Student: How does a binder grip a surface where aromatic rings and small nonpolar side chains lie among amides and charges? The target is a bacterial dihydrofolate reductase, and the binder is an 86-residue minibinder.

Target: MRVSLIAAMARNQVIGRNNQLPWRLPADLKHFKQLTMGKPLIMGRKTFESIGKPLPGRTNIVVTRDEDFAADGVIVVHTLNAALAEAEKHLDESEEAMVMGGANIYYQYLPRADRMYLTLVEVEVAGDAHFPVYVPDEWELTEATRHDPDDKNPYAYQFLVFDRVPT

Starting binder: SEEIKRRKRAEMAEAAAKFDETEARFKASTDVDELDDLGDEGVELLQAMVLNIVDEEGEQKVKIYYRRFMELVQVLDDAIEAAAQQ

In silico complex, binder last:
Amino acid sequence: MRVSLIAAMARNQVIGRNNQLPWRLPADLKHFKQLTMGKPLIMGRKTFESIGKPLPGRTNIVVTRDEDFAADGVIVVHTLNAALAEAEKHLDESEEAMVMGGANIYYQYLPRADRMYLTLVEVEVAGDAHFPVYVPDEWELTEATRHDPDDKNPYAYQFLVFDRVPT
Amino acid sequence: SEEIKRRKRAEMAEAAAKFDETEARFKASTDVDELDDLGDEGVELLQAMVLNIVDEEGEQKVKIYYRRFMELVQVLDDAIEAAAQQ
Repeated sequence: MRVSLIAAMARNQVIGRNNQLPWRLPADLKHFKQLTMGKPLIMGRKTFESIGKPLPGRTNIVVTRDEDFAADGVIVVHTLNAALAEAEKHLDESEEAMVMGGANIYYQYLPRADRMYLTLVEVEVAGDAHFPVYVPDEWELTEATRHDPDDKNPYAYQFLVFDRVPT
Repeated sequence: SEEIKRRKRAEMAEAAAKFDETEARFKASTDVDELDDLGDEGVELLQAMVLNIVDEEGEQKVKIYYRRFMELVQVLDDAIEAAAQQ
């Protein structure tokens, strides 16, 4: 099973403010959907609460240490390993599990991630959540696609794919 | 500037000291809800340290604290998994 992080971040690595994205970028939402459809999603409780409902067409796994948390249409687990074990049961032909945040979850899964799908939004914004600093030598940039702003997407953005360098 | 770097080093040292206090409270606690809250505090302090990196010494310090954070997460997850098997 490949464990992949998926995130959108500003140039200053901000990924959120008050549990919300600090920008509106419909092209990134479409990209997220295309990458994740049919795959198991691992997320923290705050991220699930921010989206408000299970994402359709994908197994939603919420990892939280709150033993009382439950929600319709999601699988609740309480450890990092339990989330990965649950994702293993729901793989499609890609054999890829997608970790969608928030910041706490990215920090905890980064050491075991094989791939990162990063959207770089070409803006600097204030925020209270950041994508973790990764060691550049451990990662190879394998794809980069840049898009200019348009009438629906007010910032330039890049879709980046990083693969972990084999040891 | 040297003044900006001095301020950032002081802020990193402050965040590291608060992390040490958070880690001590984590190790002394047996309450899962408190441990989870302390985990969130740990991430906020790691982020504060990252924002204040100005040299290789700061980068190495953040790597050490990140490893310590992951050790705390592992202890918590091991305890939860052990309880679930009983």

Tutor: It has to cover nonpolar atoms while giving polar groups partners in place of water. The starting binder uses helices 2 and 3. Every structure and binding effect here comes from computation rather than measurement. Each trial is compared with the template, the best design so far.

Student: Does Y66T with I80E improve binding?

Tutor: No, predicted binding is worse. On helix 3, the binder's Tyr66 lies against the target's Tyr107 and Pro111 and hydrogen-bonds to the Tyr107 backbone. Binder Ile80 touches target Arg65 and Thr79. The variant cannot be placed reliably. Lost nonpolar contact may be why, but either mutation could be responsible.

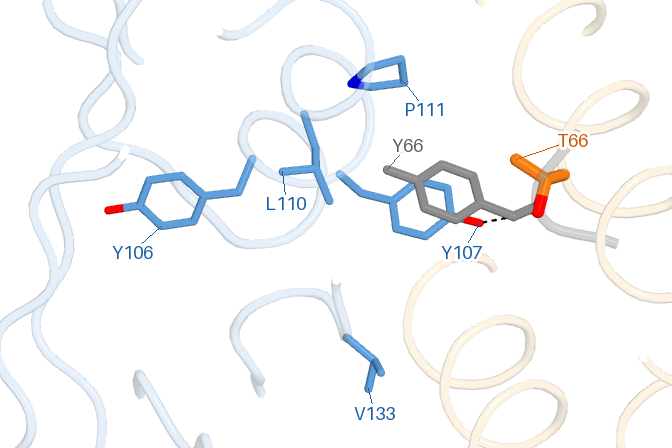
Y66T near target Tyr107 and Pro111, with the old side chain gray, the new one orange and target residues blue. Throughout, dashed lines are the polar contacts of just the one model drawn; the text follows the consensus of the predictions, so the two can differ.

Student: Say we engineer in M70Q and D77Q. Gain, loss or no real change?

Tutor: A predicted loss. On helix 3, binder Met70 rests on target Gln108 and Pro111, while binder Asp77 forms a salt bridge with target Arg65 and a hydrogen bond to the target's Leu80 backbone. No dependable pose shows what the glutamines do instead.

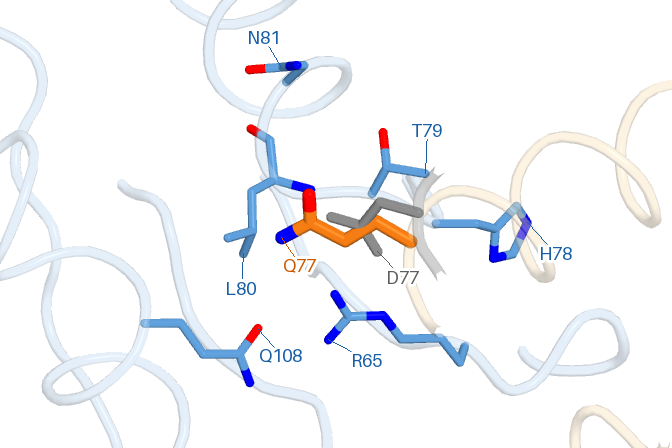
D77Q overlaid on the template's pose, near target Arg65, Thr79 and Leu80.

Student: What is the expected outcome of M70S alone?

Tutor: Likely impaired relative to the template. The variant's placement is uncertain, but serine is probably too short and polar to cover the target's Gln108 and Pro111 as methionine does.

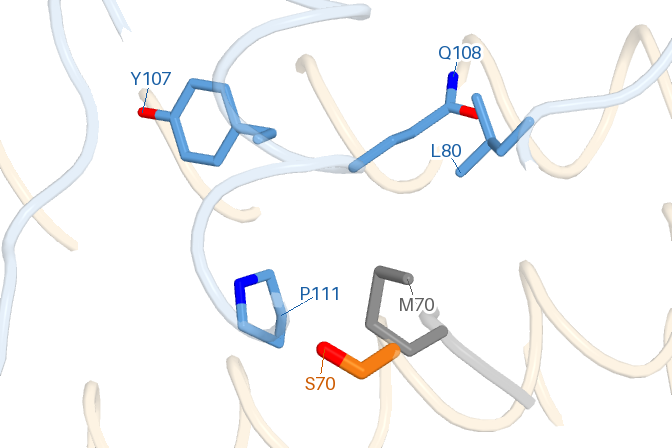
M70S beside target Gln108 and Pro111.

Student: If we make D40Y and E81L, do we lose affinity?

Tutor: Yes, predicted affinity falls. Binder Asp40, on helix 2, pairs with target Lys46 and hydrogen-bonds to target Asn104. Binder Glu81, on helix 3, hydrogen-bonds to target Thr79. Removing both carboxylates plausibly costs these links, though no clear pose emerges.

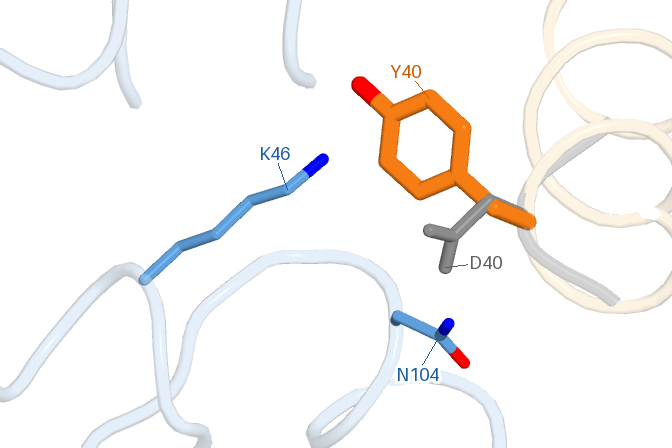
D40Y overlaid on the template's pose, near target Lys46 and Asn104.

Student: Is Q47V with L51Q better, worse or a tie?

Tutor: Worse, by prediction. The binder's Gln47 and Leu51, on helix 2, both touch target His130, and Gln47 also hydrogen-bonds to its backbone. The new contacts are uncertain, and this trial cannot separate the two mutations.

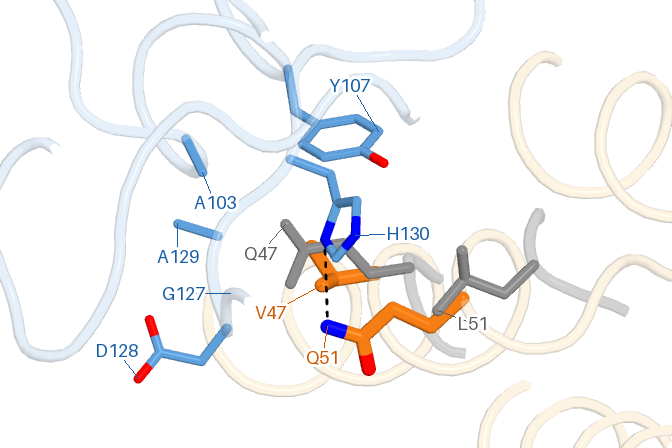
Q47V and L51Q near target Tyr107 and His130.

Student: Does V50K with Q74N improve binding?

Tutor: No, modelled binding worsens. Binder Val50, on helix 2, meets target Val133, whereas binder Gln74 has no steady partner. A charge beside that nonpolar valine may be unwelcome, but there is no trustworthy pose to check.

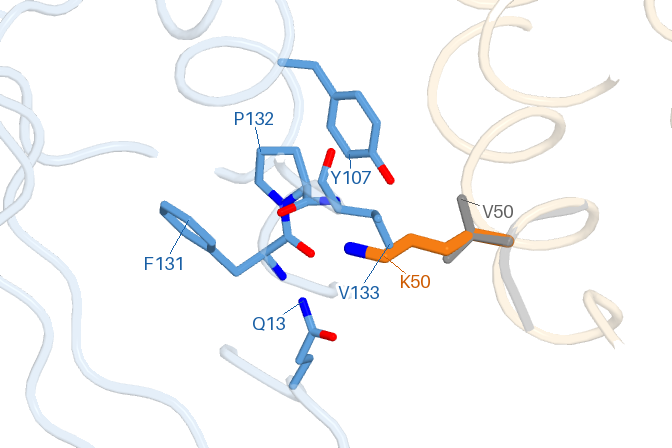
V50K overlaid on the template's pose, near target Gln13 and Val133.

Student: Say we introduce K63L. Gain, loss or no real change?

Tutor: A large predicted gain. On helix 3, binder Lys63 only grazes target Val135, while leucine settles against it. Leucine probably buries that nonpolar surface without the cost of drawing a charge away from water. K63L joins the template.

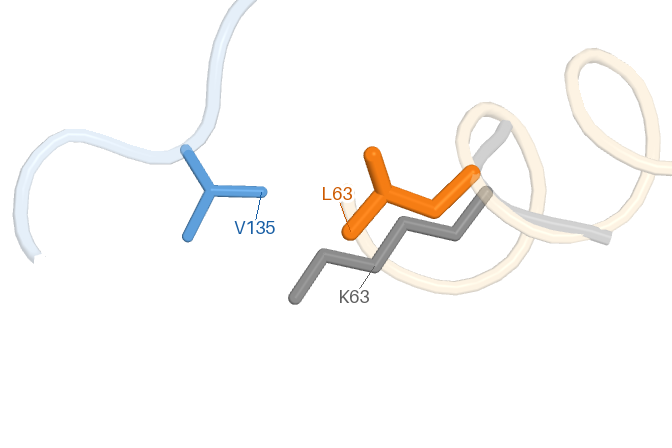
K63L beside target Val135.

Student: What should we expect from D77Y?

Tutor: Likely much impaired. The binder gives up the aspartate that links to target Arg65 and Leu80, and no convincing pose remains. Those links need not be essential, since the ring may simply be too bulky here.

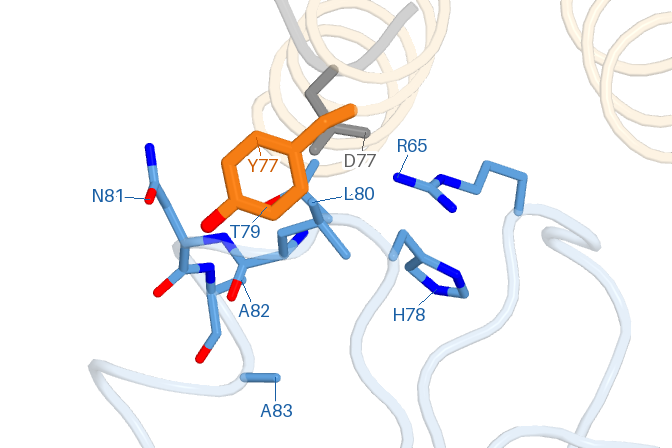
D77Y overlaid on the template's pose, near target Arg65, Thr79 and Leu80.

Student: If we make V43N and D77T, do we lose affinity?

Tutor: No, predicted affinity rises greatly, and both enter the template. On helix 2, binder Val43 touches target Asn104 and Tyr107. Asparagine keeps the Tyr107 contact and adds a hydrogen bond to the target's His130 backbone. Binder Thr77 trades the aspartate's links for contact with target Gln108.

The pose also shifts. The binder's Asp33 and Asp36 now form salt bridges with target Arg65, and its Asp40 exchanges a hydrogen bond to target Asn104 for one to Tyr107. Its Leu46 and Gln47 leave that tyrosine. The gain may reflect this whole rearrangement, so neither mutation takes the credit alone.

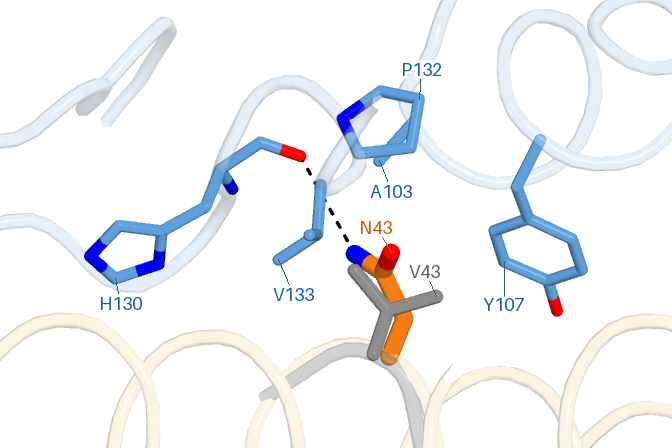
V43N near target Tyr107, His130 and Pro132, with the earlier binder overlaid on the variant's pose.

Student: How would you tag L46R with Q47H: better, worse or tie?

Tutor: Far worse, as computed. On helix 2, binder Arg46 touches target Val133 as leucine does. Binder His47 keeps glutamine's contacts with target Gln13, His130 and Val133, adding a hydrogen bond to the Phe131 backbone. Binder Tyr66 leaves target Val133 and bonds to Glu138. These contacts do not readily explain so large a loss.

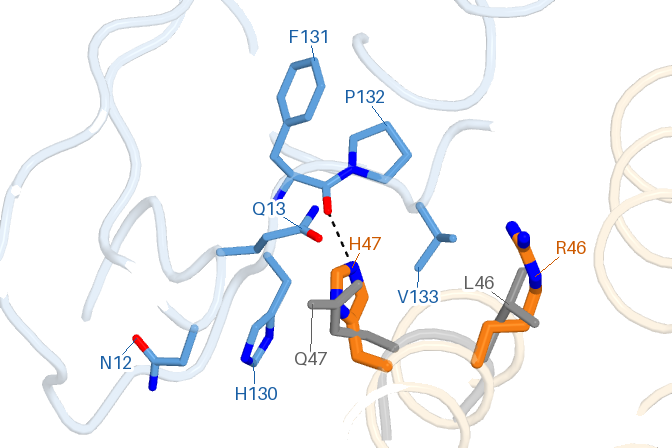
Q47H and L46R near target Gln13, His130, Phe131 and Val133.

Student: Does Q47V with V50Y improve binding?

Tutor: Yes, predicted binding improves, and both join the template. Binder Val47 retains only the contact with target His130, while binder Tyr50 reaches target Gln13 as well as Val133. Binder Asn43 also gains contact with target Pro132. The ring may fill space that glutamine vacates. Q47V also appears in an earlier losing pair, so its companion mutation or the pose seems to matter.

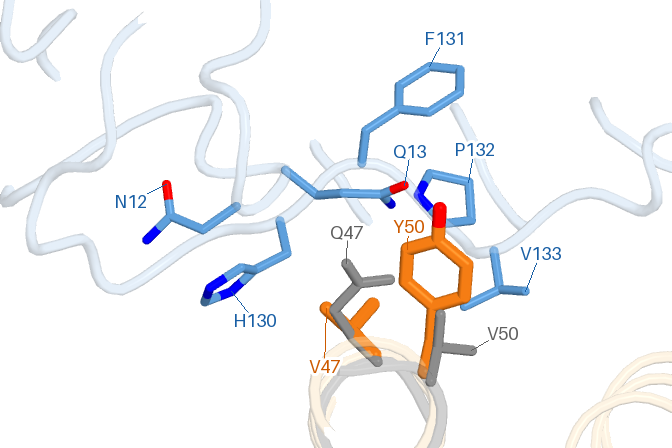
Q47V and V50Y near target Gln13, His130 and Val133.

Student: Suppose we make L51N and V73K. Gain, loss or no real change?

Tutor: A large predicted loss. Binder Leu51 now rests on target Asn12, and binder Val73, on helix 3, on target Tyr107 and Gln108. The variant has no well-defined placement. Polar or charged replacements may suit these packing roles poorly.

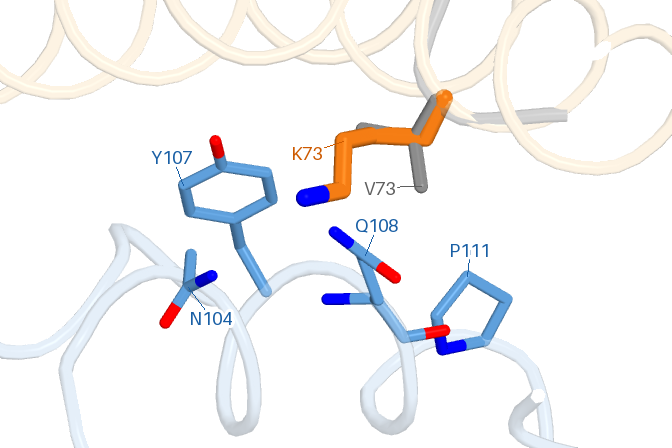
V73K overlaid on the template's pose, near target Tyr107 and Gln108.

Student: What is expected of T22V with E44K?

Tutor: Likely comparable to the template, which stays. Binder position 22, on helix 1, makes no lasting target contact either way. Binder Glu44, on helix 2, hydrogen-bonds to the side chain and backbone of target His130, whereas lysine merely brushes target Asp128 and His130. Those bonds may be worth little because water competes for them.

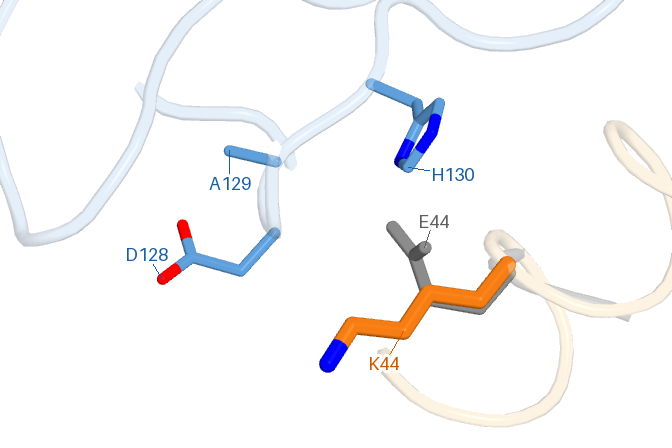
E44K beside target Asp128 and His130.

Student: If we make T77V, do we lose affinity?

Tutor: No, predicted affinity is kept, and the template is unchanged. Valine preserves threonine's contact with target Gln108 and adds target Leu80. The two side chains have similar shapes, suggesting that compactness matters more than the hydroxyl.

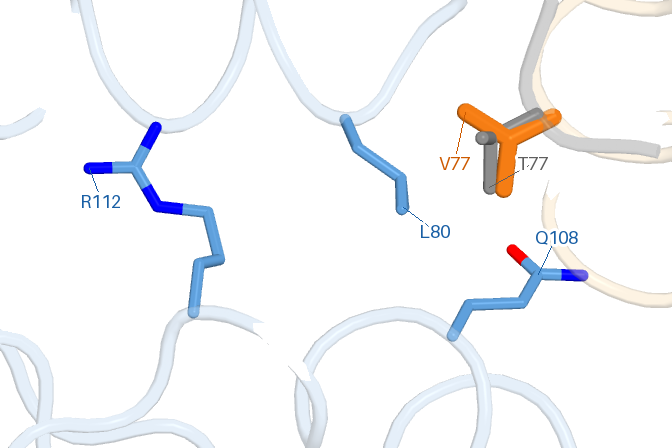
T77V beside target Leu80 and Gln108.

Student: Better, worse or tie for V47F with I80Y?

Tutor: Far worse, in the prediction. Binder Phe47 extends beyond target His130 to Gln13 and Val133. Binder Tyr80 keeps target Arg65 but exchanges Thr79 for Leu80 and Gln108. Meanwhile, the binder's Asn43 loses its bond to the target backbone, and its Tyr50 and Leu51 lose target Gln13 and Asn12, respectively. One or both rings may crowd out their neighbors' contacts.

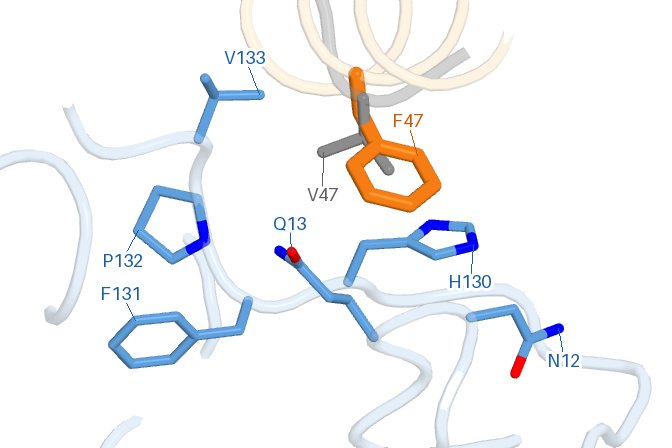
V47F near target Gln13, His130 and Val133.

Student: Does G39A with E44Q improve binding?

Tutor: No, it is predicted to be roughly neutral, so neither is kept. On helix 2, binder Ala39 sits against target Tyr107, which glycine hardly reaches, while binder Gln44 loses glutamate's bonds to target His130. The binder's Asp36, Asp40 and Thr77 also each lose an interaction. Gains and losses may offset each other.

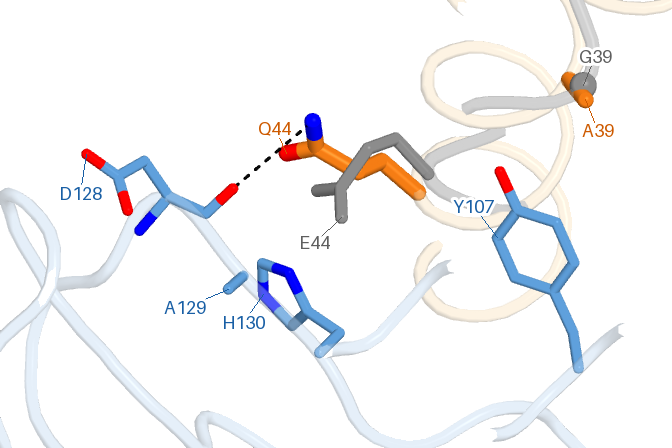
E44Q and G39A near target Tyr107, Asp128 and His130.

Student: Which design ranks best overall?

Tutor: The one carrying V43N, Q47V, V50Y, K63L and D77T. It has a confidently modelled interface and is predicted to bind far better than the start.

Its sequence: SEEIKRRKRAEMAEAAAKFDETEARFKASTDVDELDDLGDEGNELLVAMYLNIVDEEGEQKVLIYYRRFMELVQVLTDAIEAAAQQ

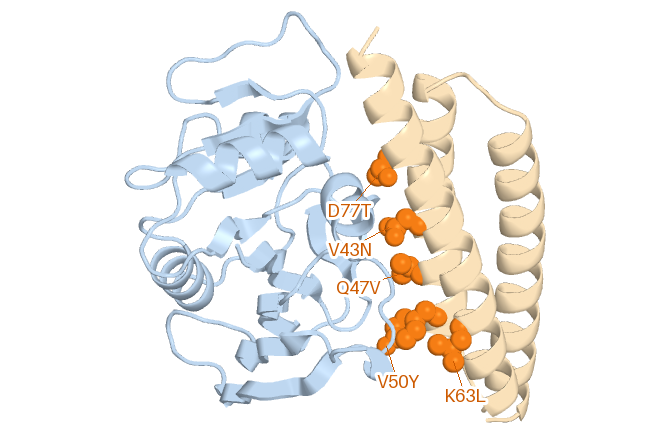
The whole final complex, with the target pale blue, the binder pale orange and side chains that differ from the start as orange spheres.

Student: So what does this target want from a binder?

Tutor: The predictions favor nonpolar cover with well-placed polar links. Single mutations support the binder's Leu63 against target Val135, its Met70 against target Pro111, and a compact threonine or valine at its position 77 beside target Gln108.

Paired mutations support binder Asn43 bonding to the target's His130 backbone, and a small Val47 beside an aromatic Tyr50 that covers target Gln13 and Val133. The favored pose also sets the binder's Asp33 and Asp36 against target Arg65, its Phe69 and Val73 on target Tyr107, and its Tyr66 on target Val133 and Val135. Binder position 44 appears tolerant.

The predictions disfavor serine at binder position 70 and tyrosine at 77. Less certainly, because those mutations come in pairs, they disfavor rings at 47, amides at 51, and positive charges at 46, 50 and 73.